The target was a hydroxymyristoyl-ACP dehydratase from Enterobacterales, possibly a single domain of it. A 79-residue minibinder was modelled against a site formed by an exposed β-strand edge and the helices and loops beside it.

Target sequence: MKLPQENARQIADDGSATLHFKLQPELLWFKGHFPEQSILPGVTQIHWAIHYAAEIFPHSPVFSAIEVVKFQRPLFPGEEITLTLSWDEKKSRLNFQYCCGEIVASSGRINLCQ

Starting binder sequence: PPLNFLDLFPYLEPPGVFLRDISNLKVEGDYVFAKIGLSLYDENGVEKKYRVERRTFRYDEEDGKWKLISAEILSEEEL

This is the structural model for those sequences.
């Protein structure tokens, strides 16, 4: 199981998207990371942001750079989270933010080139 | 060659090390450069240091992977 359980999705007037996920404990990405407490890897969070951006924003191309990504709070099995995505076409830049409730867990700006 | 995050950022971090941030990650020819911020914790779970490294990776064609070739400590702050 490689993707989270998606419970809802909203597209705002400005074109940004918010996806509501449950991090089911059966996710492949929780295996072996870490023995005493599973957490969602940062790599997985970046992959999911790119995956859903390609689904929502046509012409999201291949990853080419990271301007910045911050992991401020671990994400745990069973948590309900949101992923917010926005696309800046002129800069070919994806902005993403993961939240657990009102707390920002991680965020980033990623360049995708054609 | 395709950029693969698992080559650069494997799932398992060393004990007491927590990835806090990545900045300026970019491919330049056969190299990837990135600036990495790390929190270093002691055995009691107390954050002792924040370290910034510049990491350089090169694609290894025999293994089909990006491999770390240098990690330069740019700064380290006692907390």
């Amino acid at each position: 199981m490689k993707l989270p359980q998606e419970n809802a999705r909203q597209i705002a007037d400005d074109g940004s998207a918010t996806l509501h996920f449950k991090l089911q404990p059966e996710l492949l990405w929780f295996k072996g990371h870490f023995p005493e407490q599973s957490i969602l890897p940062g790599v997985t969070q970046i992959h999911w942001a790119i995956h859903y951006a390609a689904e929502i924003f046509p012409h999201s191309p291949v990853f080419s750079a990271i301007e910045v990504v911050k992991f401020q709070r671990p994400l745990f099995p069973g948590e309900e989270i949101t992923l917010t995505l926005s696309w800046d076409e002129k800069k070919s830049r994806l902005n993403f933010q993961y939240c657990c409730g009102e707390i920002v867990a991680s965020s980033g700006r990623i360049n995708l080139c054609q | 060659p395709p950029l693969n995050f698992l080559d650069l950022f494997p799932y398992l971090e060393p004990p007491g090390v927590f990835l806090r941030d990545i900045s300026n990650l970019k491919v330049e020819g056969d190299y990837v450069f990135a600036k990495i911020g790390l929190s270093l914790y002691d055995e009691n779970g107390v954050e002792k240091k924040y370290r910034v490294e510049r990491r350089t990776f090169r694609y290894d064609e025999e293994d089909g992977k990006w491999k770390l070739i240098s990690a330069e400590i740019l700064s380290e702050e006692e907390l």

On the target, the strand ran from S64 to F71, just after F63. Next to it lay the helical residues W29, V43, I46 and H47 and the loop residues K31, H33, I39 and P41. The starting binder paired with this strand through backbone hydrogen bonds from R20, I22, N24 and L25. Its first helix laid L3, F5 and L6 on a hydrophobic patch around target V43 and F63, and Y11 in the following loop reached target W29 and H33.

All structures and binding outcomes here were predicted computationally, and none was measured. Each mutant was made from, and compared with, the best design so far, called the working design.

## Mutant 1: K26S

K26S, in the binder's second strand, was predicted to be neutral. Neither lysine nor serine kept up a contact with the target, which may explain the tolerance. Elsewhere, binder Y11 gained contacts with target T44 and H47, binder L12 met target W29, and binder F5 left target I66. The mutation was not kept.

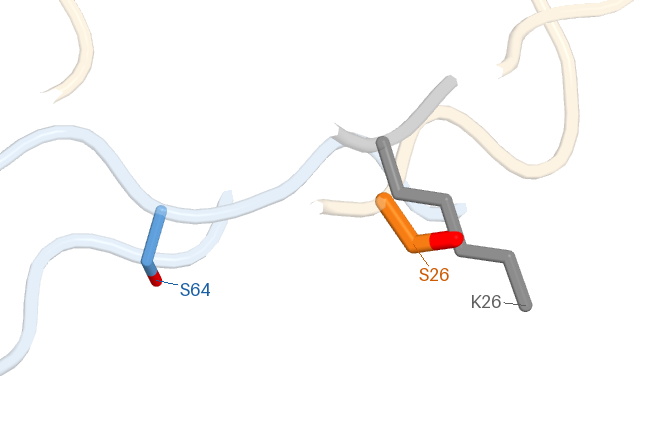
K26S near target S64, with the old side chain in gray, the new one in orange and the target in blue. Here and below, any dashes link polar atoms that lie close in one sampled model; the text goes by what most predictions agree on, which may be fewer bonds.

## Mutant 2: I22E

Predicted affinity fell sharply with I22E, in the binder's first strand. The isoleucine had rested against target I66 while its backbone paired with target V69. Glutamate lay against target V68 and K70 instead, and the V69 pairing passed to binder S23. Binder R20 and N24 also lost their backbone bonds to target F71 and I66, respectively. A charge probably could not settle into this hydrophobic spot, disturbing the strand pairing. The working design kept I22.

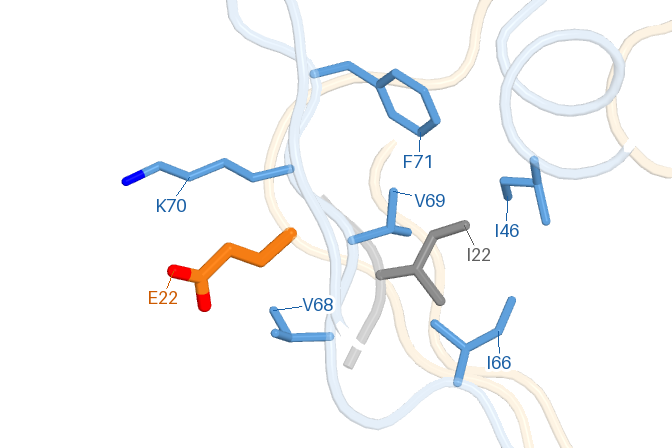
I22E among target I46, I66, V68, V69, K70 and F71.

## Mutant 3: L6F and L25G

Combining L6F in the first helix with L25G in the second strand gave a much poorer predicted binder, which was set aside. Phenylalanine retained the leucine's contact with target V43 and extended to W29 and H47. Glycine preserved the backbone bond to target I66 but had no side chain to pack against it. Glycine also tends to loosen strands, though this mutant alone could not show which mutation was responsible.

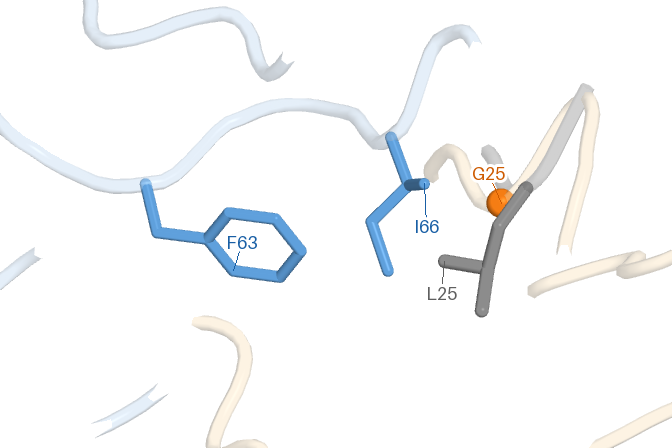
L25G beside target F63 and I66.

## Mutant 4: D21P

D21P, in the first strand, was predicted to be strongly deleterious and was dropped. Aspartate had lain against target K70, but the mutant could not be placed reliably on the target, so its contacts were unknown. Proline lacks an amide hydrogen and restricts the backbone, so it plausibly distorted the strand between binder R20 and I22, both of which had paired with the target.

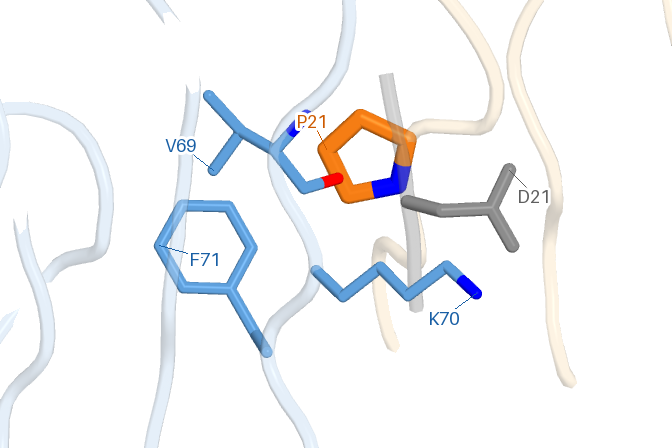
D21P laid onto the earlier design's pose, with target V69, K70 and F71.

## Mutant 5: L6F

On its own, L6F left predicted affinity about the same and was not adopted. The leucine's contact with target V43 gave way to a phenylalanine contact with target H47, suggesting that this helix position had room for a larger hydrophobic group. The result pointed to L25G as the likely cause of the decrease in mutant 3.

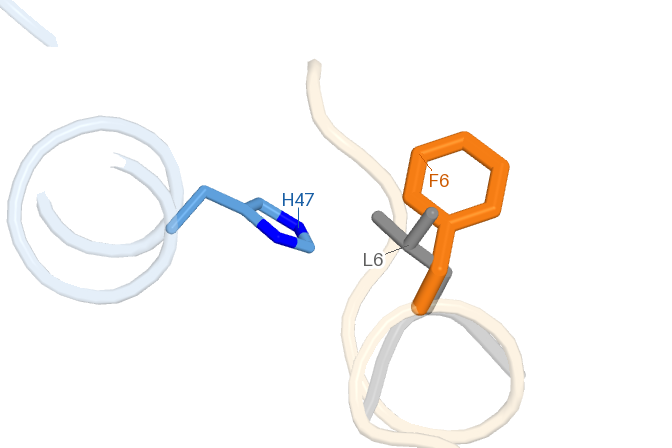
L6F beside target H47, with the old binder laid onto the new pose.

## Mutant 6: L19P and N24E

Predicted affinity was lower with L19P in the first strand and N24E in the loop after it. Leucine had packed against target F71, which proline only grazed. Glutamate kept the asparagine's backbone bonds to target I66 and E67, but placed a negative charge near the acidic E67. Either change could have been costly, despite a new salt bridge from binder D21 to target K70 and a contact from binder L12 to target H33. Neither mutation was kept.

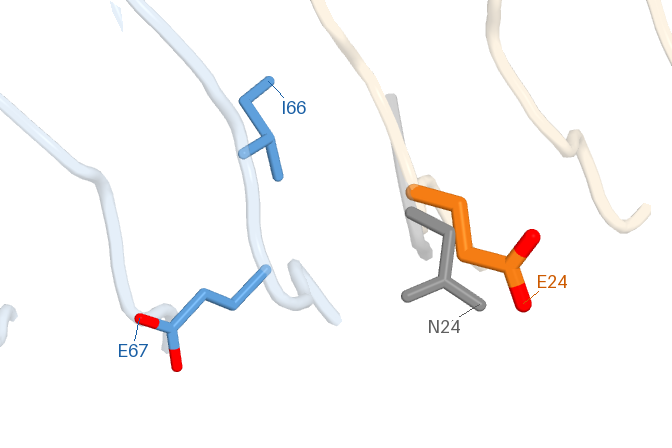
N24E next to target I66 and E67.

## Mutant 7: K26R

K26R was expected to enhance affinity, and this mutant became the working design. Like lysine and serine at this second-strand position, arginine made no lasting contact with the target, so the contacts did not explain the gain.

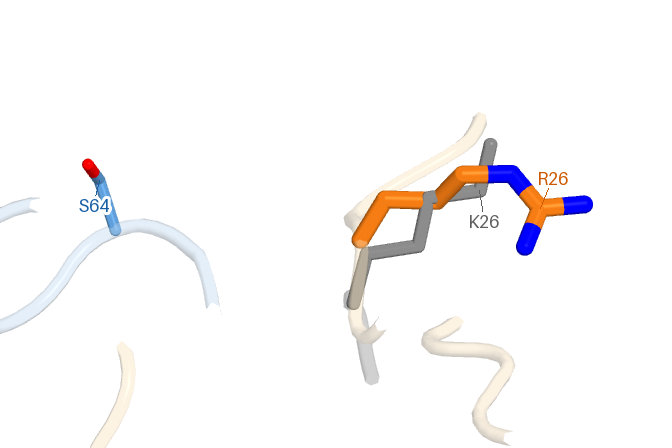
K26R near target S64.

## Mutant 8: L3E and E13W

Predicted affinity increased with L3E in the first helix and E13W in the following loop. In the working design, L3 had touched target F63 and S64, and E13 had touched target H33 and V43. Neither replacement engaged the target consistently, and the binder shifted position. Binder Y11 now met target P41, binder L12 met target H33 and binder L25 met target F63, while binder F18 left target F71. The gain may have come from this reseating, but could not be assigned to either mutation alone. Both were carried forward with K26R.

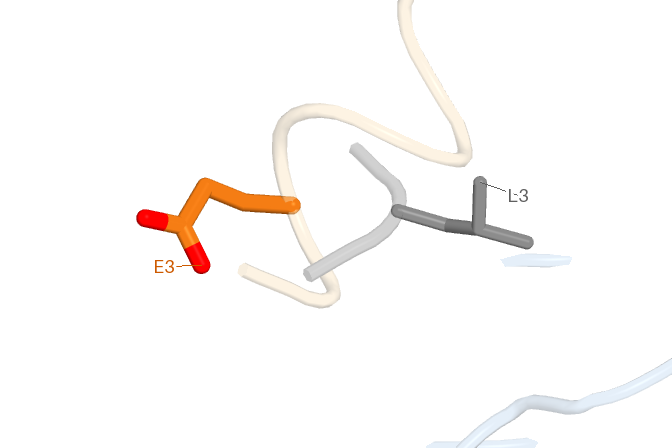
L3E with the old binder laid onto the new pose and no target residue close enough to draw.

## Mutant 9: F9E

F9E, in the loop after the first helix, made a poorer predicted binder. Phenylalanine had only brushed target V43. Glutamate hydrogen-bonded to target H33 and the backbone of G42 and V43, and lay against P41 and V43. Although other contacts appeared too, binder Y11, L12 and F18 lost their respective contacts with target P41, H33 and I39. The lost packing and the cost of partly burying a charge may have outweighed the new bonds. F9 was retained.

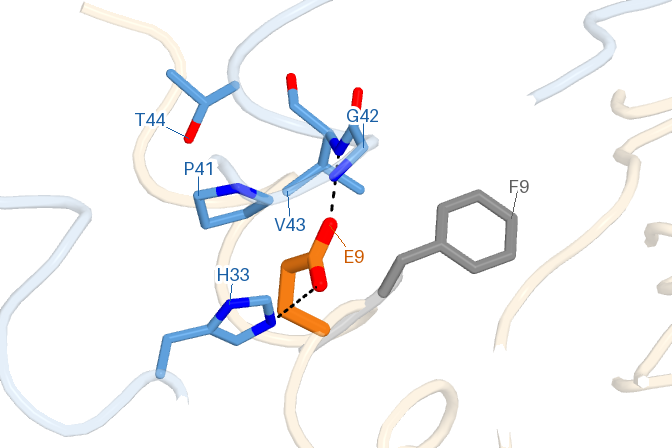
F9E with target H33, P41, G42, V43 and T44.

## Mutant 10: N24K

N24K, in the loop between the first two strands, was expected to reduce affinity and was not kept. Lysine made the same backbone bonds to target I66 and E67, so the contacts offered no explanation. Asparagine readily adopts turn conformations that other residues find less comfortable, a possible reason that would also fit the N24E in mutant 6.

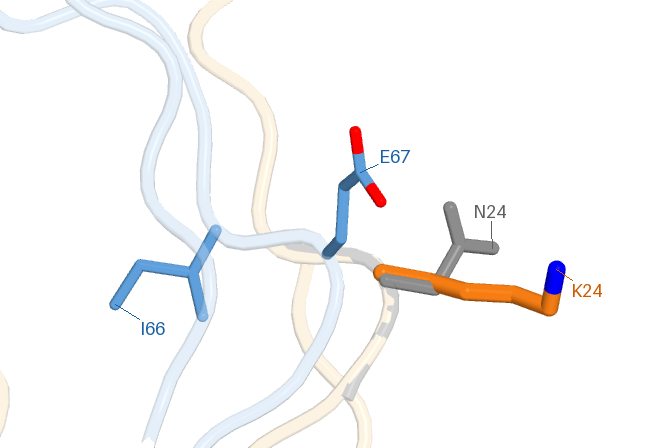
N24K next to target I66 and E67.

## Mutant 11: D21E and L25Y

Together, D21E in the first strand and L25Y in the second were predicted to be deleterious. Glutamate stayed against target K70 and added V68. Tyrosine preserved the leucine's contacts with target F63 and I66 and added A65, while binder S23 also reached target V68. The larger side chains may have fitted less well despite touching more of the target, but the contacts showed no clear cause. Both mutations were discarded.

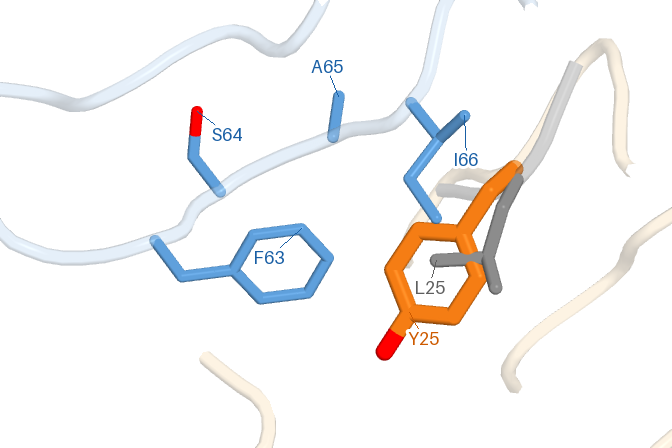
L25Y with target F63, S64, A65 and I66.

## Mutant 12: P10I

With P10I, in the loop after the first helix, predicted affinity was far lower. Isoleucine packed against target V43, which proline had scarcely reached, but binder Y11 came away from target P41 and binder L12 from target H33. Proline may have mattered mainly by holding the loop in shape, and it stayed in the working design.

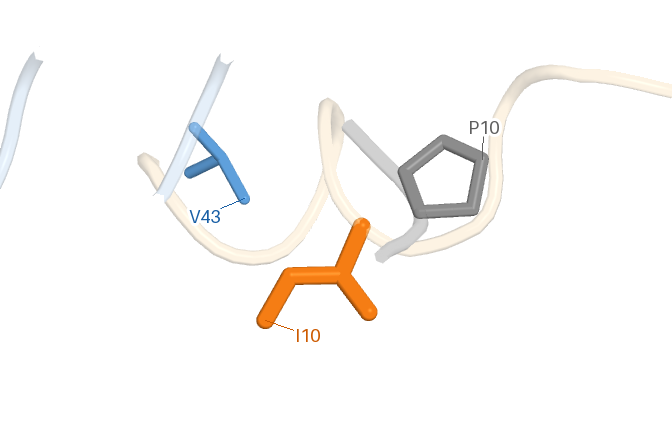
P10I beside target V43.

## Mutant 13: L12S

Predicted affinity decreased with L12S, in the same loop. Serine still touched target H33, as leucine had. A small polar side chain covers much less of a histidine ring, however, which probably made the contact less useful. The working design kept L12.

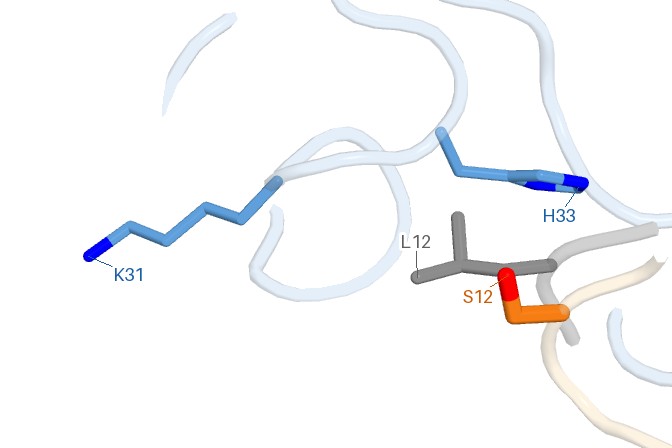
L12S with target K31 and H33.

## Mutant 14: P10V

P10V was expected to reduce affinity greatly and was not adopted. Where proline had skimmed target V43, valine made only glancing contact with target H33, F34 and V43. Both β-branched replacements thus fared badly whether or not they packed against V43, supporting the inference that this loop relied on proline's backbone geometry.

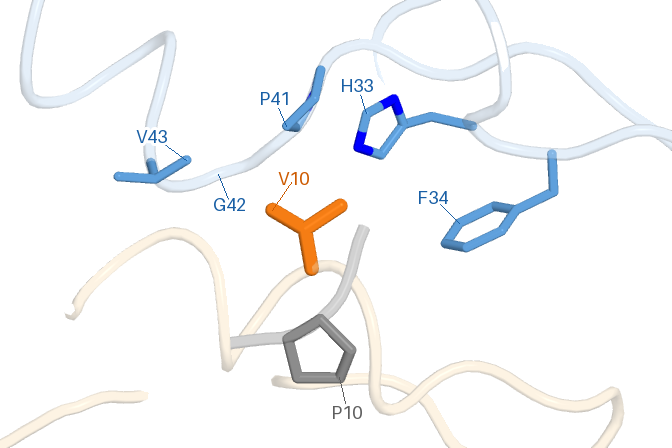
P10V with target H33, F34, P41, G42 and V43, the old binder laid onto the new pose.

## Mutant 15: L6V

The first-helix mutation L6V lowered predicted affinity. Both side chains rested on target V43, but valine is shorter and less favorable in a helix. Either property could explain why it fell short at a position that had tolerated phenylalanine in the starting design. L6 was retained.

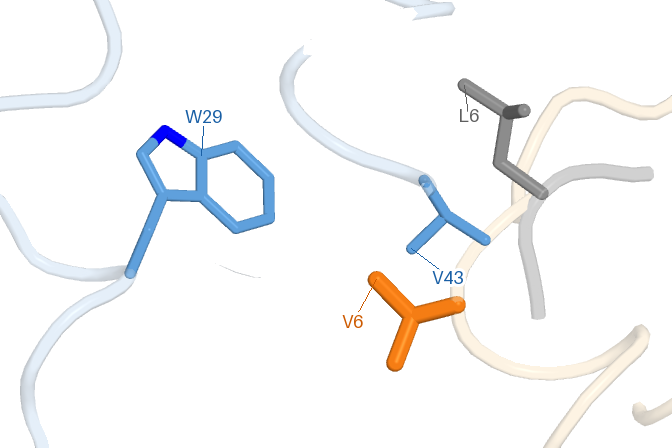
L6V near target W29 and V43, with the old binder laid onto the new pose.

## Mutant 16: E3L and F9E

E3L in the first helix, paired with F9E in the following loop, gave a poorer predicted binder. The restored leucine reached target F63, whereas E3 had made no stable contact. In place of the phenylalanine's light touch on target V43, E9 again hydrogen-bonded to target H33 and packed against P41 and V43. Binder W13 and F18 gained contacts, but binder Y11 and L12 again lost target P41 and H33. The resemblance to mutant 9 suggested that F9E was the main liability, and neither mutation was kept.

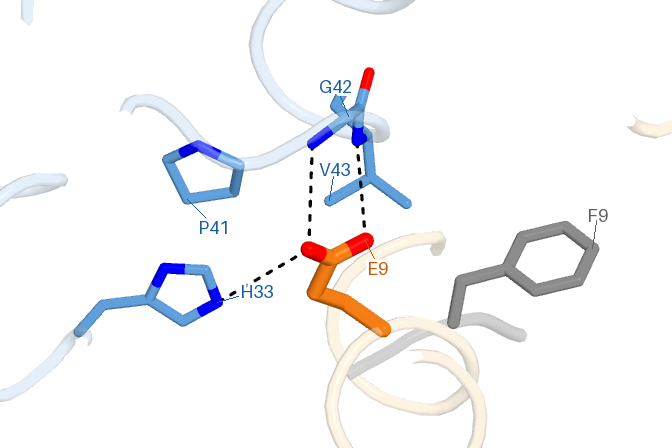
F9E with target H33, P41, G42 and V43.

## The final design and what the predictions favored

The best design overall was mutant 8, carrying L3E, E13W and K26R. It was a better predicted binder than the start, and its interface was modelled with confidence.

Final binder sequence: PPENFLDLFPYLWPPGVFLRDISNLRVEGDYVFAKIGLSLYDENGVEKKYRVERRTFRYDEEDGKWKLISAEILSEEEL

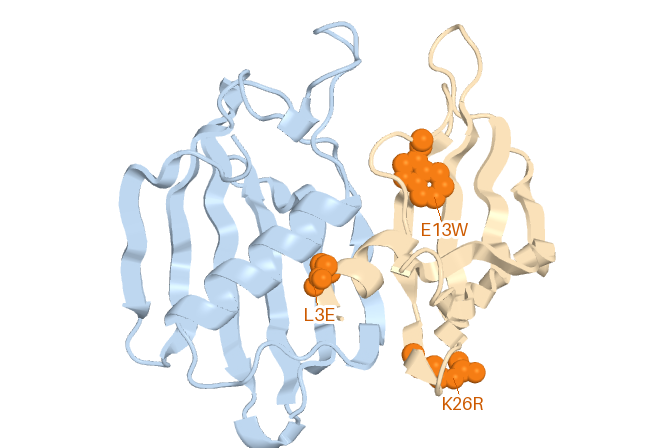
The final complex, with the target in pale blue, the binder in pale orange and the side chains changed by L3E, E13W and K26R as orange spheres.

The predictions favored a binder that paired with the target's strand edge, through backbone bonds from binder R20 to target F71, binder I22 to target V69, binder N24 to target I66 and E67, and binder L25 to target I66. Hydrophobic side chains accompanied this pairing, with binder I22 and L25 on target I66, binder F5 and L25 on target F63, binder L19 on target F71 and binder F18 on target I39. Aspartate at binder position 21 and asparagine at 24 were not bettered.

Beside the strand, the predictions favored a hydrophobic residue at least as large as leucine at binder position 6, near target V43. In the binder loop they favored F9 and P10, with Y11 against target P41 and a leucine at 12 against target H33. Binder R26 and the E3 and W13 pair were preferred without any stable contact of their own.

The predictions argued against glutamate at binder positions 9 and 22, proline in the pairing strand, replacing P10, and shrinking L6, L12 or probably L25. Extra contacts alone were a poor guide to predicted affinity, especially when they came at the expense of existing loop packing.